Interviewer: The target is a STY4528 family pathogenicity island replication protein from Enterobacteriaceae: MKSDDRLLFLSNPQQSVPKRLLLARNLSPREKFTWQLLRLHACDDGSGVFPSYNELQGWLSDQPESEKASRSTVSNALMMLRITRWLSLCQRLRDEQSGRITGNLYALHDAPLTHADACRMDS

The starting design is a 75-residue minibinder: MNRDEFRRRLDSEELSFNARRLARELKAEQDDDPDHPFDFGPFSRHLRRLFPDPEEADRFIRAFQEIFEEAEREQ

In silico complex, binder last:
């Protein structure tokens, strides 16, 4: 993830962790915890700062006192959330002056997007 | 078409869409951070949890990799 990546969560900020997430059989406990780490940083106006790989590596370690999780561990957890539609890339953010991509906006979901919703988002 | 054939076609279309979307997104994200390429090796182990049928898992992995490699060649 780039340092300028943003994280959006549109559901009620007072909601507890979704029951469907905790009981999902297609996600590992680490992937479910990754969702919760992202929820902590997401904002309903899109201003949430996506955690860095270094931060996630520290938080996802099985031995937090002595080692960090690998970068591959983090990327795989994020990819599993995206494949299961708990996390989506919404938009690439562009600096109007330079025209360069400065980061990405991701949306975290409180239930997996349906295929129909995913298709609408991609168009 | 019968019910089983319809289900198979629907599943294949959703699989292709998911693979294409994610491969394009991953390629763009790796272009933003070229020092840290995505490691496809461990990824296949995680995917098997999504597909009880190992042939479906293999087809998804191949589709994902082929689309990603095609995107690389076009750069």
């Amino acid at each position: 993830m780039k340092s300028d990546d943003r994280l959006l969560f549109l559901s009620n900020p007072q909601q507890s962790v979704p029951k469907r997430l905790l009981l999902a059989r297609n996600l590992s406990p680490r992937e479910k915890f990754t969702w919760q780490l992202l929820r902590l940083h997401a904002c309903d106006d899109g201003s949430g700062v996506f955690p860095s790989y270094n931060e996630l590596q520290g938080w996802l370690s099985d031995q937090p006192e002595s080692e960090k999780a690998s970068r591959s561990t983090v990327s795989n957890a994020l990819m599993m959330l995206r494949i299961t539609r708990w996390l989506s890339l919404c938009q690439r953010l562009r600096d109007e002056q330079s025209g360069r991509i400065t980061g990405n906006l991701y949306a975290l979901h409180d239930a997996p997007l349906t295929h129909a919703d995913a298709c609408r988002m991609d168009s | 078409m019968n019910r089983d054939e319809f289900r198979r076609r629907l599943d294949s279309e959703e699989l292709s869409f998911n693979a294409r979307r994610l491969a394009r997104e991953l390629k763009a994200e790796q272009d933003d951070d070229p020092d840290h390429p995505f490691d496809f090796g461990p990824f296949s182990r995680h995917l098997r949890r999504l597909f009880p049928d190992p042939e479906e898992a293999d087809r998804f992995i191949r589709a994902f990799q082929e689309i990603f490699e095609e995107a690389e060649r076009e750069q």

How does it sit?

Designer: Binder helix 1 runs from target H115 and D122, past the hydrophobic M79 and I83, to R82 and R92. A loop meets target R71, helix 2 covers target M80 and reaches E31, and helix 3 touches target I83. These structures and every effect on binding are computed predictions, not measurements.

Interviewer: Binder R21 hydrogen-bonds to the backbone of target A118. If R21Y were the only mutation, would binding remain the same?

Designer: No, it is predicted to decrease sharply, with no reliable bound arrangement. Tyrosine probably cannot reproduce the flexible reach of arginine. The starting design stays.

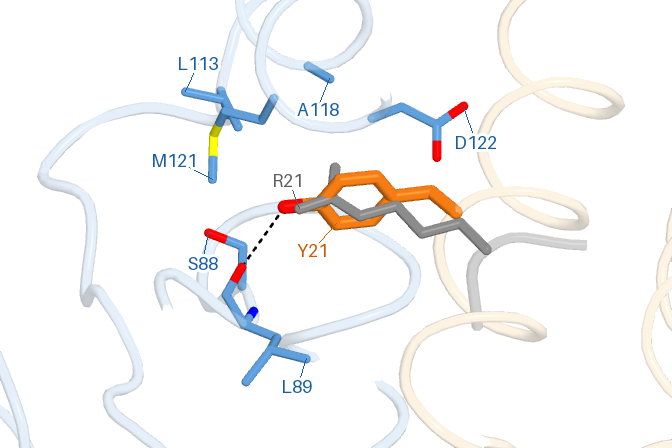
R21Y near target A118, M121 and D122, with the old side chain gray, the new one orange and target residues blue. Throughout, dashed lines are the polar contacts of just the one model drawn; the discussion ignores those that don't recur across predictions.

Interviewer: Binder F17 rests against target H115, A118, C119 and D122. Assume F17Y is introduced. Is binding predicted to drop?

Designer: No, it's predicted to rise. The ring still meets target H115 and C119, while the added hydroxyl hydrogen-bonds to D122, a likely source of the gain. Binder R21 also replaces R24 as that aspartate's salt-bridge partner. This becomes the best design so far.

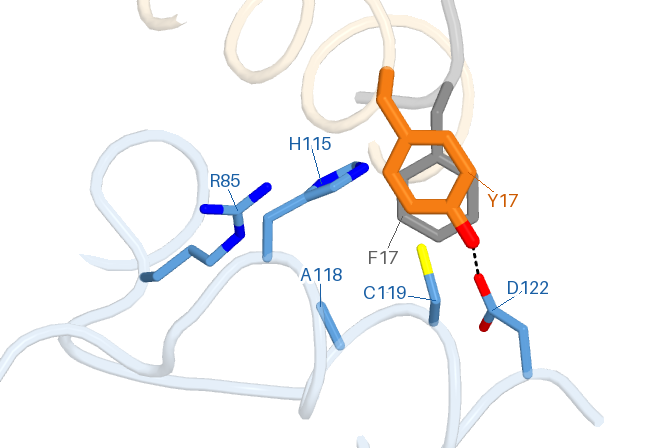
F17Y beside target H115, C119 and D122.

Interviewer: In the binder's loop, H36 leans on target R71. Does H36Q push affinity up or down?

Designer: Down, in the prediction. Glutamine finds no lasting contact, so perhaps it offers the arginine a poorer surface than the flat ring does. The mutation is dropped.

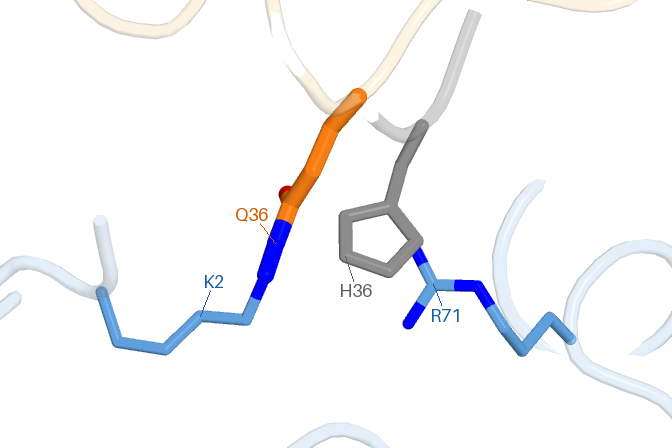
H36Q with target K2 and R71.

Interviewer: On helix 1, binder E29 forms a salt bridge with target R82 and a hydrogen bond with Y106. What consequence does E29M have?

Designer: Predicted binding becomes much weaker, and the binder's placement is uncertain. Methionine lacks the carboxylate that presumably holds both partners, so E29 stays.

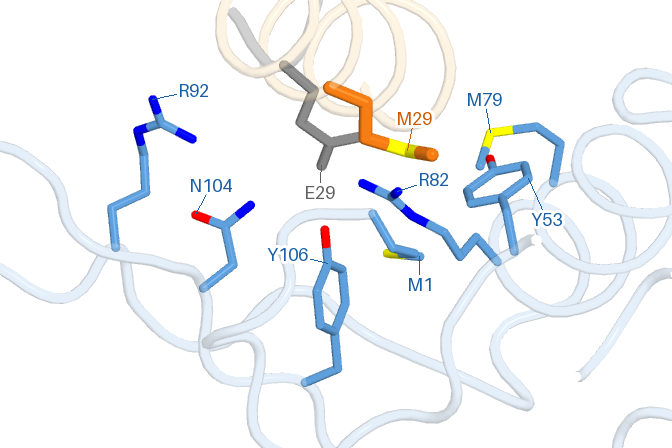
E29M, laid onto the earlier design's pose, near target R82 and Y106.

Interviewer: Binder E14 touches target H115 and holds target R85 through a salt bridge and a backbone hydrogen bond. Does E14T retain less affinity than the best design so far?

Designer: Yes, far less is predicted. Threonine keeps target H115 but loses both links to R85, plausibly because it is short and uncharged. E14 is retained.

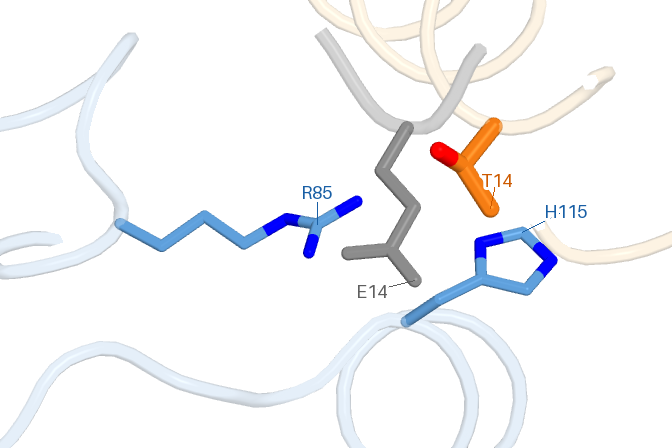
E14T beside target R85 and H115.

Interviewer: Binder N18 contacts target I83 and R85, binder L22 sits against target M79, R82 and I83, and binder H46 meets target N76 and M80. Might a design with N18Q, L22W and H46M bind more poorly?

Designer: Yes, much poorer binding is expected, and no convincing complex emerges. Tryptophan may be too bulky for the leucine's place, but any of the three could be responsible. None is kept.

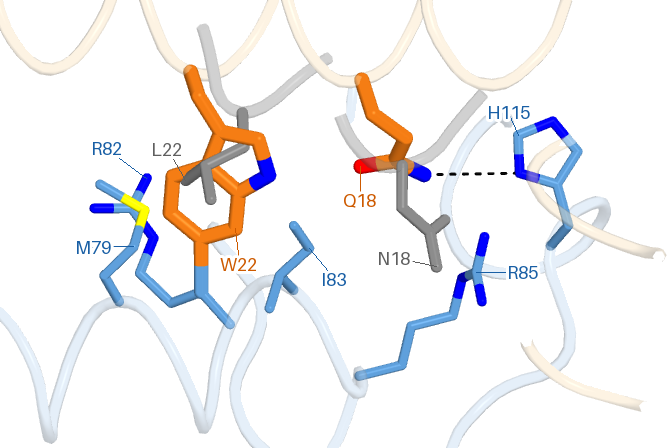
L22W and N18Q among target M79, R82, I83 and R85.

Interviewer: Binder E14 holds target R85 and H115, binder A19 grazes target I83, and binder L26 covers target M79. With E14H, A19P and L26N, would binding remain the same?

Designer: No, it would fall steeply in the prediction, leaving the pose unresolved. Proline may disrupt helix 1, while the other mutations remove a charge and a hydrophobic contact. Their effects cannot be separated, and all are discarded.

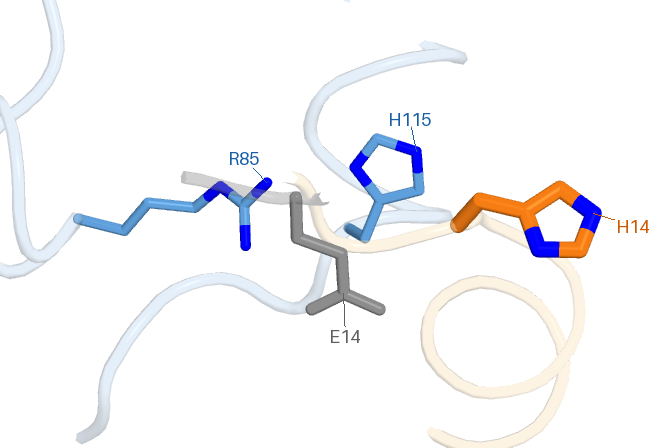
E14H, laid onto the earlier design's pose, near target R85 and H115.

Interviewer: Binder H36 meets target R71, binder H46 meets target N76 and M80, and binder L50 also touches that methionine. Assume H36I, H46D and L50A are introduced. Is binding predicted to drop?

Designer: No, it's predicted to rise, making this the best design so far. I36 brushes target Y53, R71 and S75, and A50 brushes target N26, M80 and T84. D46 keeps target M80 but sits near target E31, a like charge. These contacts don't explain the gain, and no single mutation can take the credit.

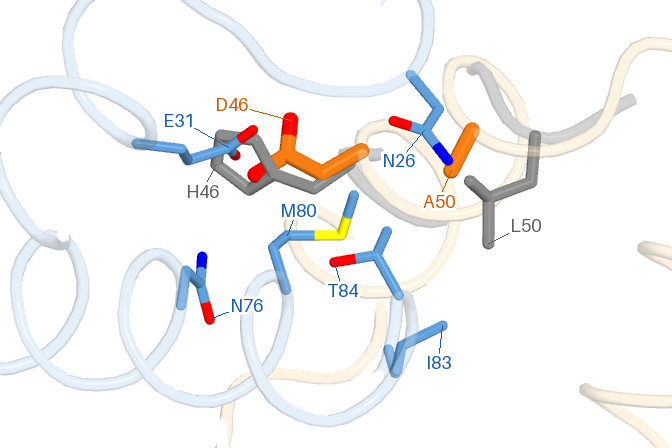
H46D and L50A near target N26, E31, N76 and M80.

Interviewer: Binder D4 has no stable contact, binder E25 pairs with target R82 and touches L89, and binder P37 lies along target R71, S72 and S75. Do D4T, E25I and P37K together push affinity up or down?

Designer: Far down, as modelled, so none is carried forward. I25 touches target R82 without a salt bridge, K37 makes a backbone hydrogen bond to target S72, and binder D32 loses target R92. The lost charge pairs are plausible causes, though this design cannot establish that.

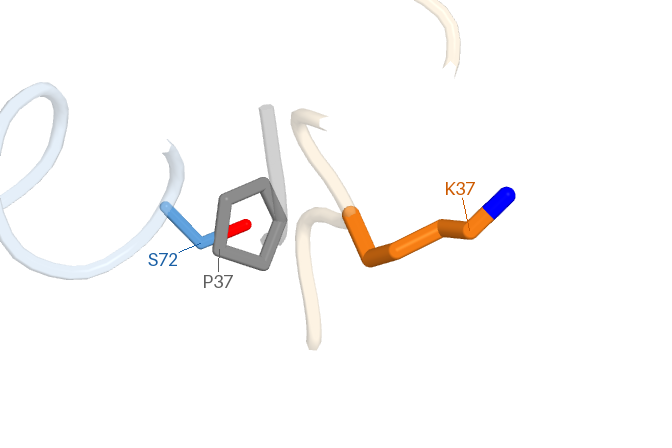
P37K near target S72, with the old binder laid onto the new pose.

Interviewer: On helix 2, binder R49 forms a salt bridge with target E31. What does R49G do to binding?

Designer: It becomes much weaker in the prediction. Glycine makes no lasting contact and may loosen the helix. Removing the positive charge might also leave binder D46 more exposed to repulsion from target E31. R49 stays.

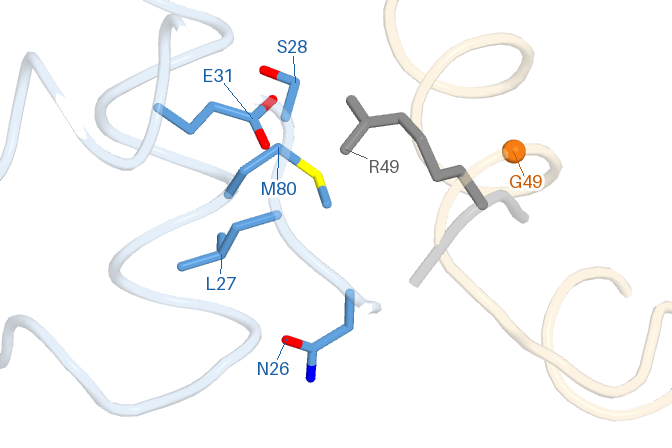
R49G near target S28, E31 and M80.

Interviewer: Return to binder E25, with its contacts to target R82 and L89. Does E25I alone retain less affinity?

Designer: Yes, its computed affinity is far lower, with no dependable pose. This mutation is enough to do serious harm, probably because isoleucine cannot balance the arginine's charge. E25 remains.

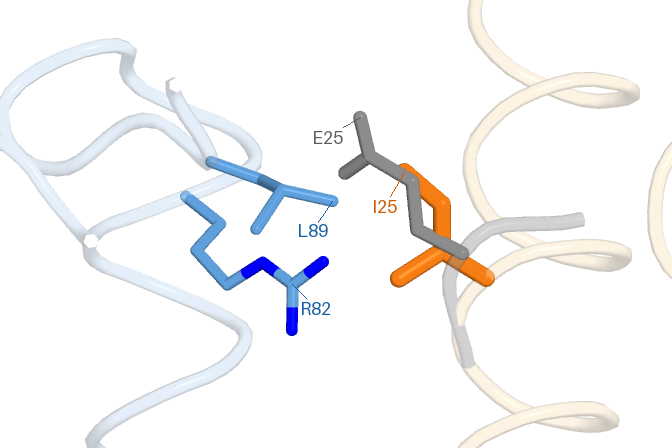
E25I beside target R82 and L89.

Interviewer: Binder A28 only skims target R92. Might A28G be expected to bind more poorly?

Designer: Yes, poorer binding is expected, so alanine stays. Glycine skims the same arginine, leaving that contact no help as an explanation. Its flexibility may destabilize helix 1.

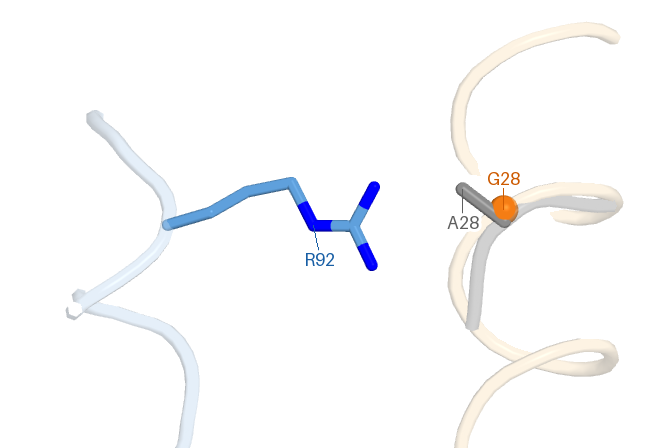
A28G beside target R92.

Interviewer: On helix 3, binder F60 rests on target I83. If F60I were the only difference from the best design so far, would binding remain the same?

Designer: No, predicted binding increases, and F60I is carried forward. Isoleucine keeps target I83, while binder L15, R21 and L22 gain contacts with target H115, A118 and M79, respectively. The smaller hydrophobic side chain may let helix 1 settle more favorably.

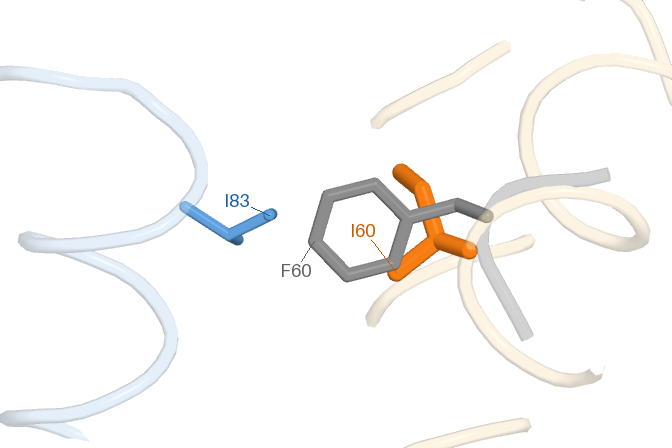
F60I against target I83.

Interviewer: Binder E29 still holds target R82 and Y106. Assume E29M is introduced into this design. Is binding predicted to drop?

Designer: Yes, it's predicted to drop a long way. Methionine makes only glancing contact with target R82, R92, N104 and Y106. A large loss in both backgrounds suggests that this polar site needs the carboxylate, and E29 is kept.

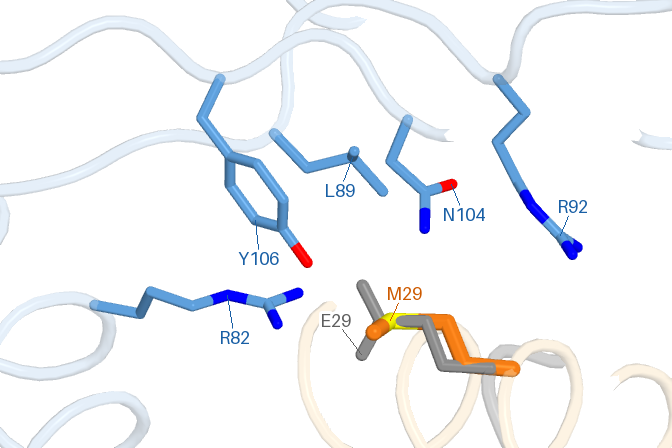
E29M among target R82, R92, N104 and Y106.

Interviewer: Binder F6 has no regular target partner, binder L22 meets target M79, R82 and I83, and binder L47 meets target M80 and I83. In your opinion, do F6D, L22E and L47I push affinity up or down?

Designer: Neither direction, the prediction suggests. D6 stays off the interface and I47 keeps the same partners. E22 loses target M79 but gains a salt bridge with target R82, possibly an even trade. The best design so far is unchanged.

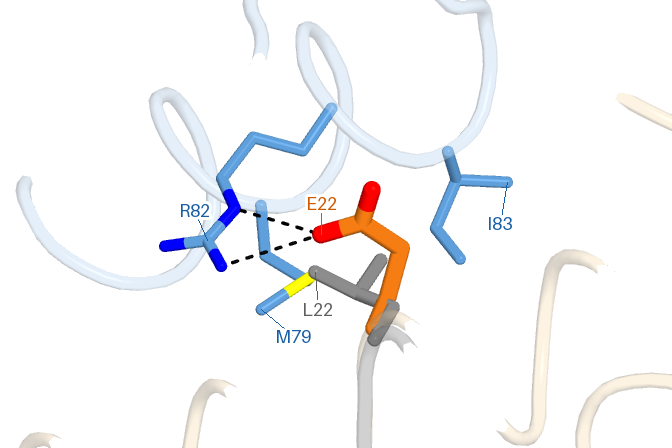
L22E beside target M79, R82 and I83.

Interviewer: Binder P42, in helix 2, lightly touches target N76. What consequence does P42G have?

Designer: Essentially none; predicted binding is about unchanged. Glycine keeps the same faint contact, suggesting that the proline ring adds little here. The mutation is not adopted.

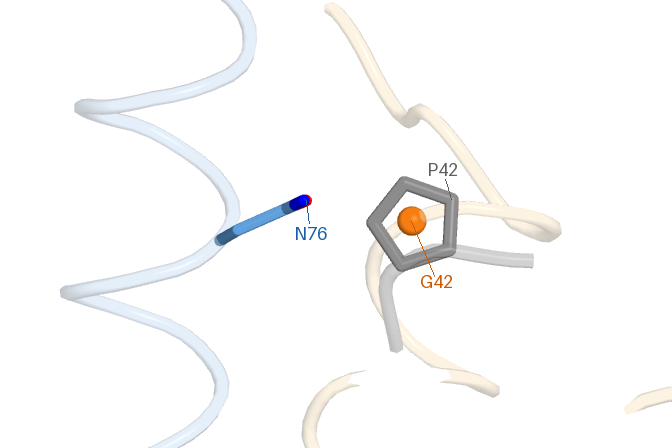
P42G beside target N76.

Interviewer: Binder E14 now lies against target H115, A116 and C119. Binder E25 holds target R82 and L89, and binder R49 holds target S28 and E31. Does a design with E14A, E25W and R49L retain less affinity?

Designer: Yes, much less is predicted, and no trustworthy pose appears. Losing both salt bridges would fit the earlier results at binder positions 25 and 49, though each mutation's share is unknown. All three are dropped.

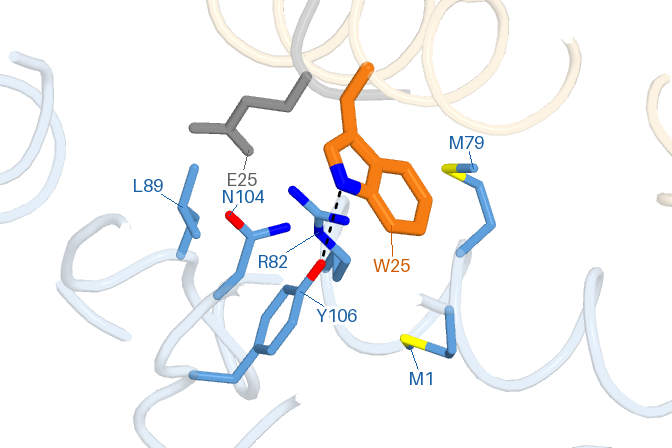
E25W near target M79, R82, L89 and Y106.

Interviewer: Binder F6 makes no sustained contact with the target. Might F6D alone bind more poorly?

Designer: No, similar binding is expected. Aspartate also finds no target partner, which probably explains the tolerance. F6 stays.

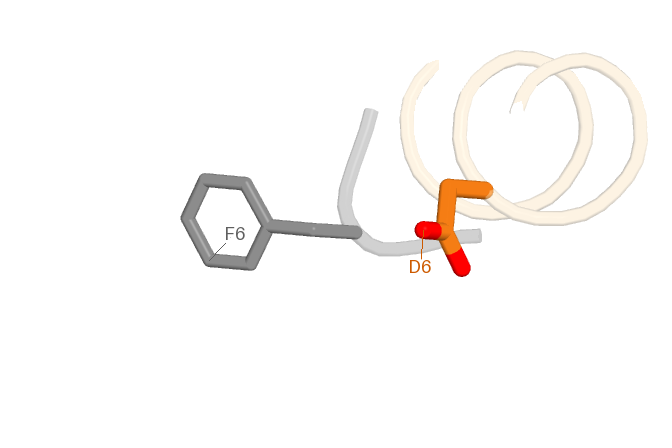
F6D, with no target residue close enough to be drawn.

Interviewer: Binder P37 lines target R71, S72 and S75, with a backbone hydrogen bond to S75. If P37K were the only difference, would binding remain the same?

Designer: Yes, about the same in the prediction, so P37 stays. Lysine still touches target R71 and keeps the backbone bond, which probably depends little on the side chain. That also fits E25I being the main problem when the two appear together.

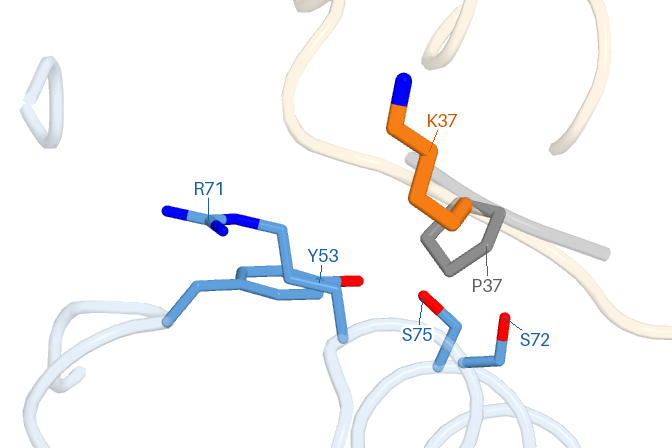
P37K near target Y53, R71, S72 and S75.

Interviewer: Which design is best overall?

Designer: The one carrying F17Y, H36I, H46D, L50A and F60I. It is predicted to bind far better than the start, with a confidently modelled interface. Its sequence is: MNRDEFRRRLDSEELSYNARRLARELKAEQDDDPDIPFDFGPFSRDLRRAFPDPEEADRIIRAFQEIFEEAEREQ

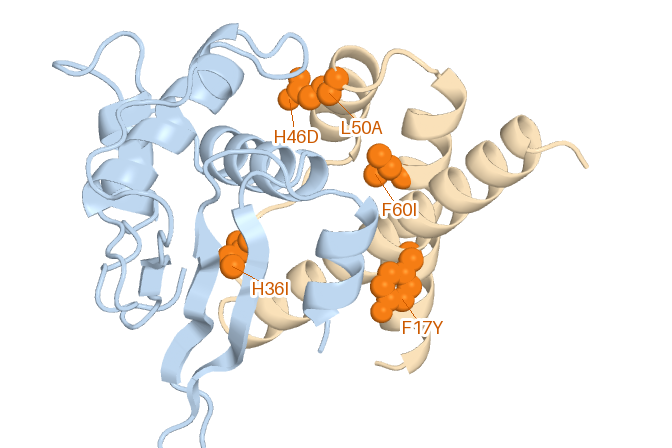
The final complex, with the target pale blue, the binder pale orange and side chains that differ from the start as orange spheres.

Interviewer: What does this target want from a binder?

Designer: The predictions favor matched charges around a hydrophobic center: glutamates at binder positions 25 and 29 for target R82, and arginine at binder position 49 for target E31. Along the target stretch from H115 to D122, they favor binder E14, R21 and a tyrosine at 17, whose hydroxyl reaches the target's aspartate.

Binder L22, L26, F43, L47, I60 and F64 cover target M79, M80 and I83, with isoleucine preferred over phenylalanine at binder position 60. Binder I36, D46 and A50 are supported only as a group. Binder positions 6, 37 and 42 tolerate the single mutations tried.

The predictions argue against replacing those key charged residues with uncharged ones, putting glutamine at binder position 36, or placing glycine at its helical positions 28 and 49.